# Fitting a nanobody to a helical face of FlgN

This site on FlgN from Lachnospiraceae posed a problem of mixed chemistry. Its helices presented aromatic and aliphatic side chains beside amides, hydroxyls and charges, so a binder had to cover hydrophobic surface without leaving buried polar groups unpaired.

The target sequence: MDHYTEFISLIHDFIDLFRSLTTVEQQKLDAAVANDLSILEDCMKKEQAFVLRLRGLEQQRDTLQRKLKMKDLKFREILSRVPDEVKEELTPLFQELSEKVRIFQSINASAQDAISVNLHKIQSVLNSGQPDAGVYSASGTNKPDETHFTNRFV

The starting nanobody: EVQLVESGGGLVQPGGSLRLSCAASGFTISFAAMAWFRQAPGKEREGVSGIETFDGTTYYADSVKGRFTISSDNAKNTVYLQMNSLRPEDTAVYYCARVRRIDDGIISPSDASYWGKGTLVTVSS

In silico complex, binder last:
Amino acid sequence: MDHYTEFISLIHDFIDLFRSLTTVEQQKLDAAVANDLSILEDCMKKEQAFVLRLRGLEQQRDTLQRKLKMKDLKFREILSRVPDEVKEELTPLFQELSEKVRIFQSINASAQDAISVNLHKIQSVLNSGQPDAGVYSASGTNKPDETHFTNRFV
Amino acid sequence: EVQLVESGGGLVQPGGSLRLSCAASGFTISFAAMAWFRQAPGKEREGVSGIETFDGTTYYADSVKGRFTISSDNAKNTVYLQMNSLRPEDTAVYYCARVRRIDDGIISPSDASYWGKGTLVTVSS
């Protein structure tokens, strides 16, 4: 059972990581909206450090799953293969982890959108000596109709 | 800036194989669901395959099940599509995309946040 205890502890580590990532990602979104490039850069550096931790936890997960003879199994498959006592403990943890990941992903997507808008504003400022509106207003706005590039989505 | 760069397309005979790659930058694919779409001439863009990169869950359109395999290498920030037993009807421009979600295995273009520029796959004798 030592390896199952280690695996449960690892799932807690993932939950803690995504909780911390979500906090940083919210700060990153706020900085991007506020056009605060100093705070944005700091958030991106923190995010990179958490990415390295995530890769380390993923490597630990691969090692533990191999030791448990569960190599490459997905969460639902793991639940079908572990003892009932372990399954009872892991089920709410996998649910919590999945929720934390979804919340983080939503905020991350919003932050990426805000950064994309700010990149256009930064480029506009850099081109102030040449106010060629064609950089972002050849179509009249900084928000060109990107949906017209693609056919109707189904 | 988010960028998705597809590669690996080309001309191949029916029954042949190709492996497409999608290199992502400006975000970490571990944070996202990723998908391949395709658009044949005169057709609407359709979902082909998707992956939840965090837990490795994969999804396939019925037309490609058993022939195509999606995978990711999170350390390289890259998604792959292995296409085997190719048919003329697989001829299309293939796009990599970041998607907000994959609802019950449904891979919809309306869920895509960012698109690559595409890579052409032609299956012809």

Nothing was measured at the bench: every structure was predicted, and every effect was judged from the computed interface. Numbering runs sequentially along each chain and follows no antibody scheme.

In the starting model, binder Phe31 in CDR1 lay against target Leu21, Glu47, Val51 and Phe104, while Phe54 in CDR2 sat among target Phe14, Phe18, Phe75, Leu97 and Val101. Arg98 in CDR3 hydrogen-bonded to target Asn108, and binder Val2 and Tyr114 rested on target Gln112. This design was the first running best.

## 1. Phe31→His

The predicted effect of Phe31→His in CDR1 was strongly negative, and the change was dropped. Phenylalanine had covered a mostly hydrophobic patch while its backbone hydrogen-bonded to target Gln105. The mutant could not be placed reliably, so it offered no contacts to compare. Imidazole is smaller and more polar than a phenyl ring, and probably cost more to bury.

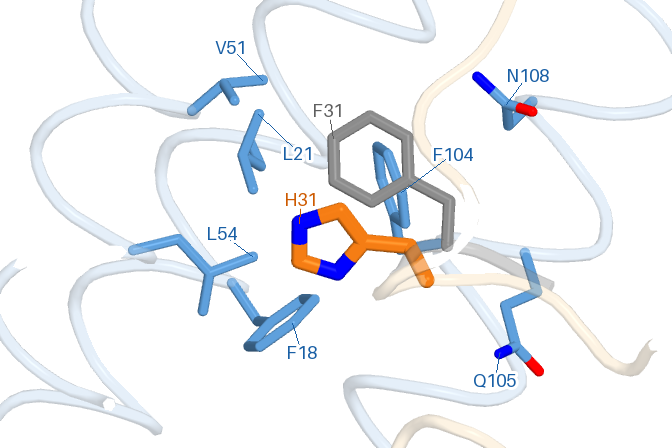
Phe31→His laid onto the earlier pose, with the old side chain gray, the new one orange and target residues, including Leu21, Val51 and Phe104, blue. Here and below, any dashes link polar atoms that lie close in one sampled model; only those that persist from model to model count as bonds in the text.

## 2. Phe54→Leu

With Phe54→Leu in CDR2, the nanobody was predicted to bind worse, so Phe54 stayed. The ring had nestled against target Phe14, Phe18 and Phe75, with a backbone hydrogen bond to target Arg61, whereas leucine gave no dependable binding geometry. Hydrophobicity alone was apparently insufficient without the reach and flat face of the ring.

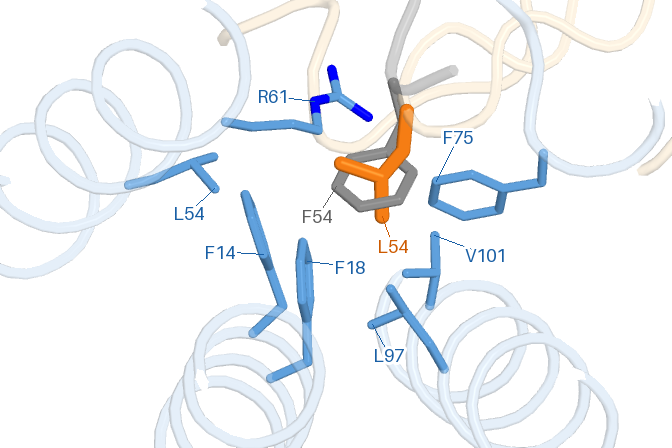
Binder Phe54→Leu among target Phe14, Phe18, Phe75, Leu97 and Val101.

## 3. Asp55→Gln

The modelled interface improved with Asp55→Gln, and this CDR2 mutant became the running best. Aspartate had only grazed target Lys74, but glutamine lay against target Phe75. The nanobody also shifted, and its Glu52 gained a salt bridge to target Arg102. A longer, neutral side chain plausibly suited the edge of the hydrophobic patch better than a carboxylate did.

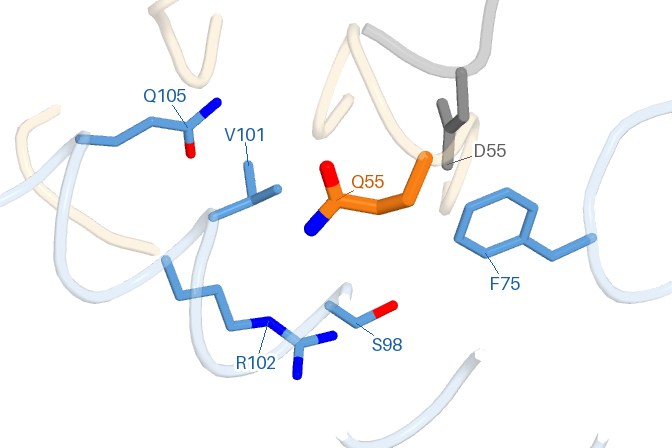
Asp55→Gln with target Phe75, Ser98, Val101, Arg102 and Gln105.

## 4. Ala33→Ile

Ala33→Ile in CDR1 left the prediction essentially unchanged and was not kept. Both side chains made only glancing contact with target Gln105, so the extra bulk seemed tolerated but found little to do.

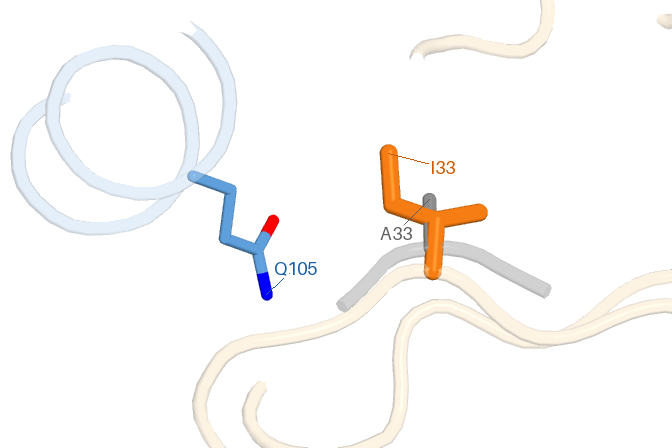
Ala33→Ile beside target Gln105.

## 5. Phe54→Tyr

Phe54→Tyr was computed to be highly unfavorable, and the running best stood. Phenylalanine had contacted target Phe14, Phe18, Leu97 and Val101; with tyrosine, the placement of the nanobody became uncertain. None of those target side chains can form a conventional hydrogen bond, so the added hydroxyl probably lacked a partner, room, or both.

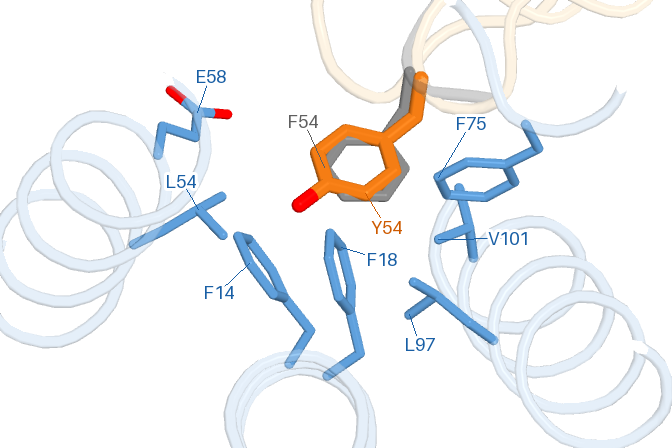
Binder Phe54→Tyr with target Phe14, Phe18, Leu97 and Val101.

## 6. Phe31→Asn

The Phe31→Asn mutant was predicted to bind far worse and was discarded. In the running best the ring lay on target Leu21, Val51, Leu54 and Phe104, while asparagine yielded no trustworthy complex. As with histidine, the likely cause was a smaller, polar group facing a hydrocarbon surface.

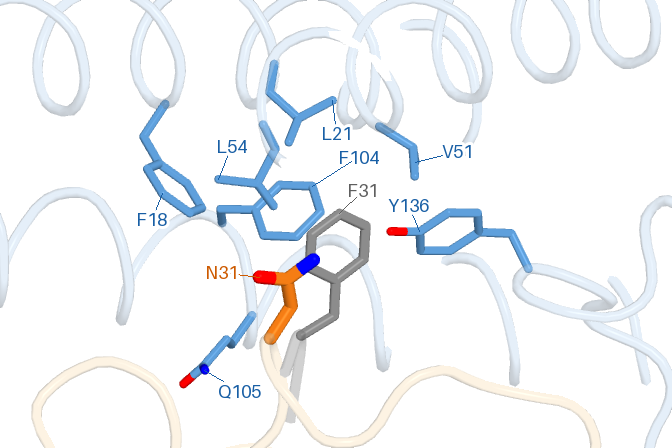
Phe31→Asn laid onto the earlier pose, near target Leu21, Val51, Leu54 and Phe104.

## 7. Ala33→Thr/Gln55→Asp/Val99→Ile

Under Ala33→Thr/Gln55→Asp/Val99→Ile the modelled interface deteriorated sharply, and none of these changes was retained. Beforehand, binder Ala33 had brushed target Gln105, Gln55 had leaned on target Phe75, and Val99 in CDR3 had lacked a consistent partner. The mutant had no reliable orientation. Undoing the favorable glutamine probably contributed, but the combination left each change's share unknown.

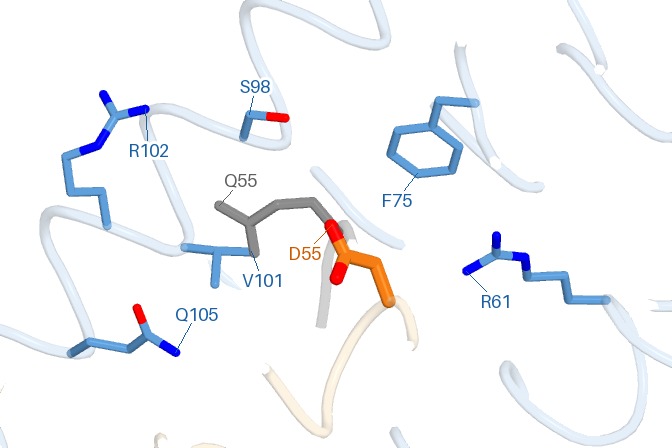
Gln55→Asp from the combined mutant, with target Arg61, Phe75, Ser98 and Arg102.

## 8. Ile29→Phe

Ile29→Phe in CDR1 had a large positive predicted effect and was carried forward. Neither residue touched the target steadily, so direct contact did not explain it. Elsewhere, target Gln105 gained hydrogen bonds with binder Arg98 and the backbones of binder Ala33 and Val99, while Phe31 lost contact with target Leu21 and Val51. The larger ring may have reorganized the loops from within, presenting their polar groups to the target amide.

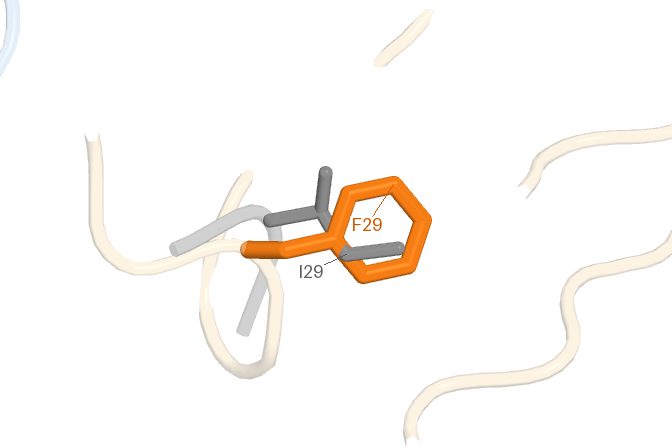
Ile29→Phe, with no target residue near enough to be drawn.

## 9. Ser113→Ile

Ser113→Ile in CDR3 was computed to be unfavorable and was set aside. Serine had skimmed target Ala109 and Asp113, and isoleucine settled onto that alanine. Binder Thr28 also reached target Val154, and the Phe31 backbone bonded to target Gln105. However, the hydrogen bonds from binder Ala33, Arg98 and Val99 to that glutamine disappeared, which in this background probably outweighed the new packing.

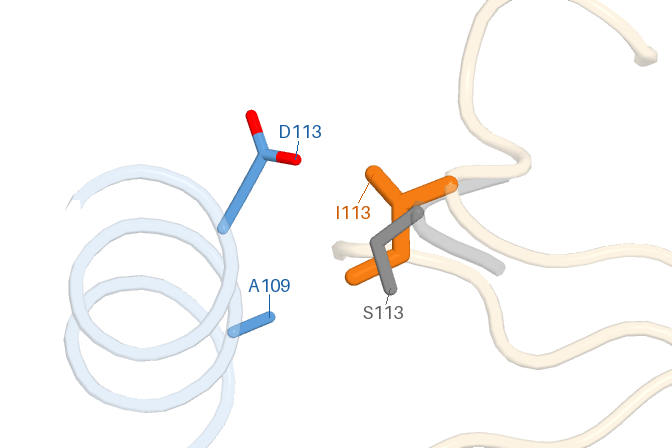
Binder Ser113→Ile beside target Ala109 and Asp113.

## 10. Arg101→Glu

The charge reversal Arg101→Glu in CDR3 was computed to be about neutral, and arginine remained. Either residue made only marginal contact with target Gln105, although neighboring binder Arg100 lost its packing against target Ala109. Charge at this position seemed to matter little in this pose.

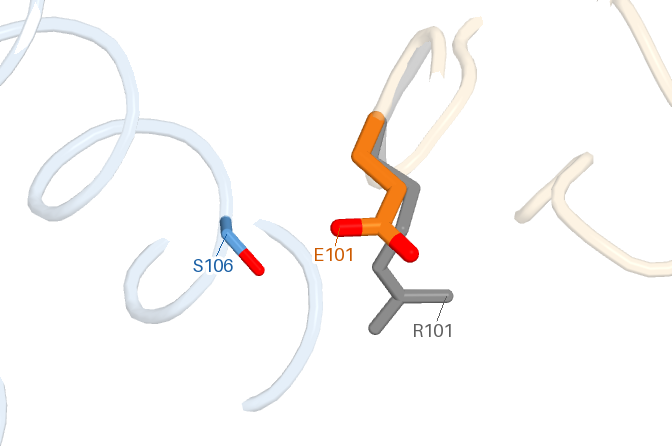
Binder Arg101→Glu near target Ser106.

## 11. Gln55→Asp

On its own, Gln55→Asp gave a mutant predicted to bind much worse, so glutamine was retained. It had contacted target Phe75, Ser98 and Val101 and hydrogen-bonded to the Ser98 backbone. Aspartate still met Phe75, bonded to Ser98 and even formed a salt bridge with target Arg102.

The nanobody moved, though. Its Phe31 left target Phe104 for Phe14, Glu58 and Val101, its Phe54 lost target Phe14, and its Ala33 lost the bond to target Gln105. An attractive local charge pair apparently came at the cost of displacing the aromatic anchors.

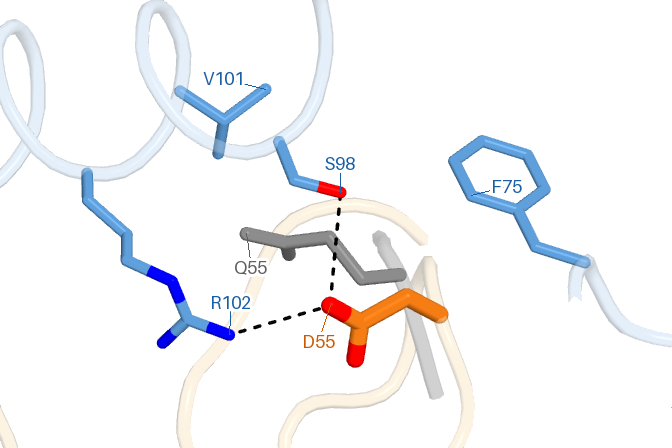
Gln55→Asp with target Phe75, Ser98, Val101 and Arg102.

## 12. Asp104→Gly

Asp104→Gly in CDR3 improved the modelled interface and joined the running best. The position had no persistent target contact before or after. Binder Phe31 gained packing against target Gln105 and Asn108, and the Thr53 backbone bonded to target Lys74, while binder Arg100 left target Ala109. The benefit was presumably indirect, arising from greater loop freedom or the removal of a charge.

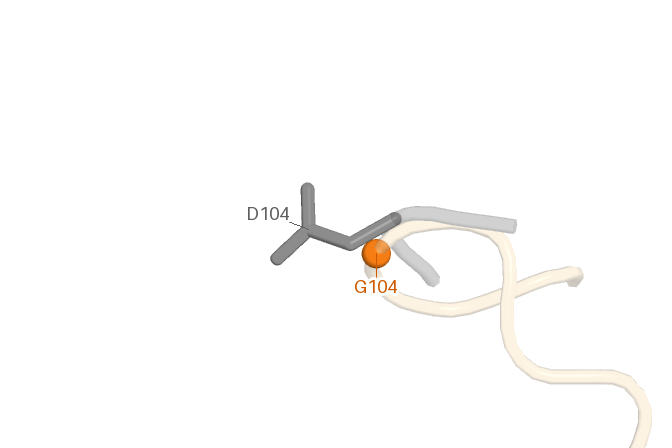
Binder Asp104→Gly, with no target residue within drawing distance.

## 13. Ala33→Ile/Thr53→Ile/Ser113→Ile

Spanning all three CDRs, Ala33→Ile/Thr53→Ile/Ser113→Ile was predicted to bind better and became the running best. Position 33 kept its packing on target Gln105 but lost its backbone bond. Position 53 gave up its bond to target Lys74 for a light touch on Gln105, and Ile113 rested on target Ala109 and Asp113, which serine had scarcely reached.

The backbones of binder Ser30 and Ala32 now bonded to target Gln105. Binder Phe31 regained target Val51 while leaving Phe18 and Gln105, and binder Gly26 lost a backbone bond to target Gln112. In earlier backgrounds Ile33 alone had been neutral and Ile113 unfavorable, and Ile53 was never isolated, so the gain could be assigned only to the set.

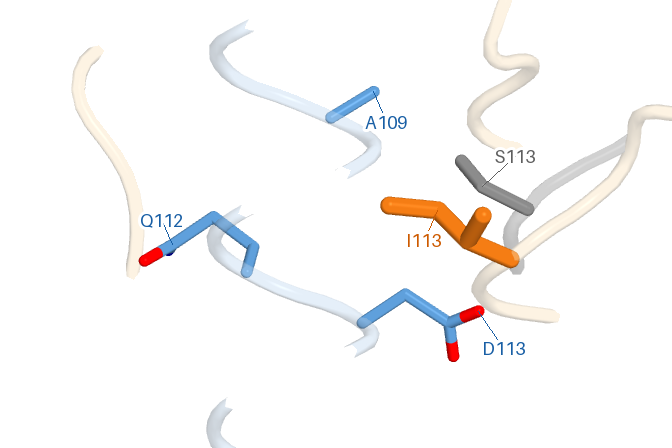
Binder Ser113→Ile from the combined mutant, with target Ala109, Gln112 and Asp113.

## 14. Gln55→Pro/Val99→Ile/Ile106→Arg

The predicted effect of Gln55→Pro/Val99→Ile/Ile106→Arg was strongly negative, leaving the running best in place. Gln55 had hydrogen-bonded to target Gln105 and the Ser98 backbone, whereas proline simply lay against target Phe75. Neither new CDR3 residue held a target contact. The pose shifted, bringing binder Phe54 onto target Glu58 and Tyr114 onto target Gln112, but breaking the bonds from binder Ser30 and Ala32 to Gln105. Proline, rigid and lacking a side-chain amide, was a plausible cause, though its effect was not separated from the others.

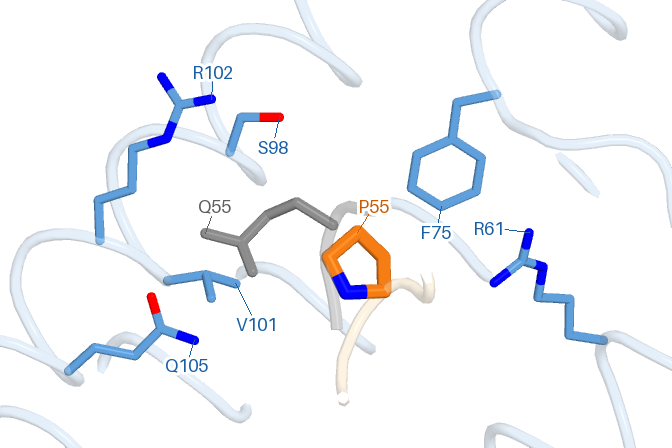
Gln55→Pro from the combined mutant, with target Phe75, Ser98, Val101 and Gln105.

## 15. Glu52→Gln

The modelled interface deteriorated greatly with Glu52→Gln in CDR2, and glutamate was kept. It had packed against target Arg102 and formed a salt bridge with it, while glutamine hardly reached Arg102 or Gln105. As the nanobody shifted, its Arg100 lost target Ser106 and its Ile113 lost target Asp113. Because glutamate and glutamine are nearly the same shape, the missing charge was the likeliest explanation.

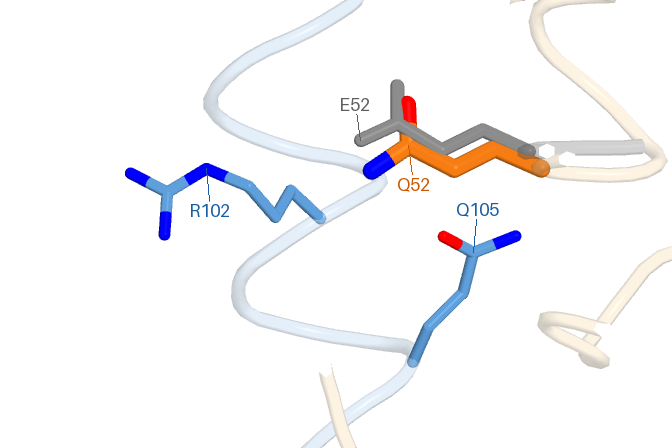
Glu52→Gln near target Arg102 and Gln105.

## What this target wants from a binder

The best design overall was mutant 13, carrying Ile29→Phe/Ala33→Ile/Thr53→Ile/Asp55→Gln/Asp104→Gly/Ser113→Ile. It was predicted to bind far better than the start, with a confidently modelled interface.

Its sequence: EVQLVESGGGLVQPGGSLRLSCAASGFTFSFAIMAWFRQAPGKEREGVSGIEIFQGTTYYADSVKGRFTISSDNAKNTVYLQMNSLRPEDTAVYYCARVRRIDGGIISPSDAIYWGKGTLVTVSS

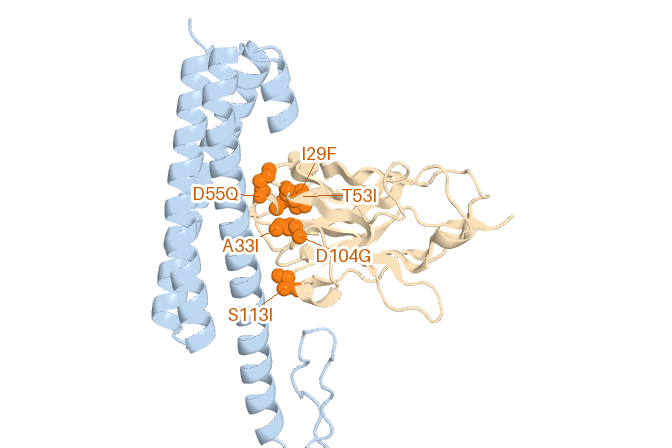
The final complex, with the target pale blue, the binder pale orange and side chains that differ from the start as orange spheres.

The predictions favored two phenylalanine anchors: binder Phe31 on target Leu21, Val51, Phe104 and Asn108, and binder Phe54 on target Phe14, Phe18, Leu97 and Val101. Beside them, they favored a carboxylate at binder position 52 facing target Arg102, and a neutral glutamine at 55 bonding to target Ser98 and Gln105.

They also favored Phe29 and Gly104 in the binder, probably for their influence on loop shape, and the isoleucines at 33, 53 and 113 as a group. In the final model, the CDR1 backbone engaged target Gln105. CDR3 covered the polar stretch, with Arg98 bonding to target Asn108, Arg100 to target Ser110 and Asp113, and Arg101 to target Ser106, although no mutant showed these arginines to be necessary.

The predictions disfavored smaller polar residues at binder position 31, leucine or tyrosine at 54, aspartate at 55 and loss of the charge at 52. They also argued against accepting a new local contact when it displaced the aromatic anchors or thinned the hydrogen bonding around target Gln105.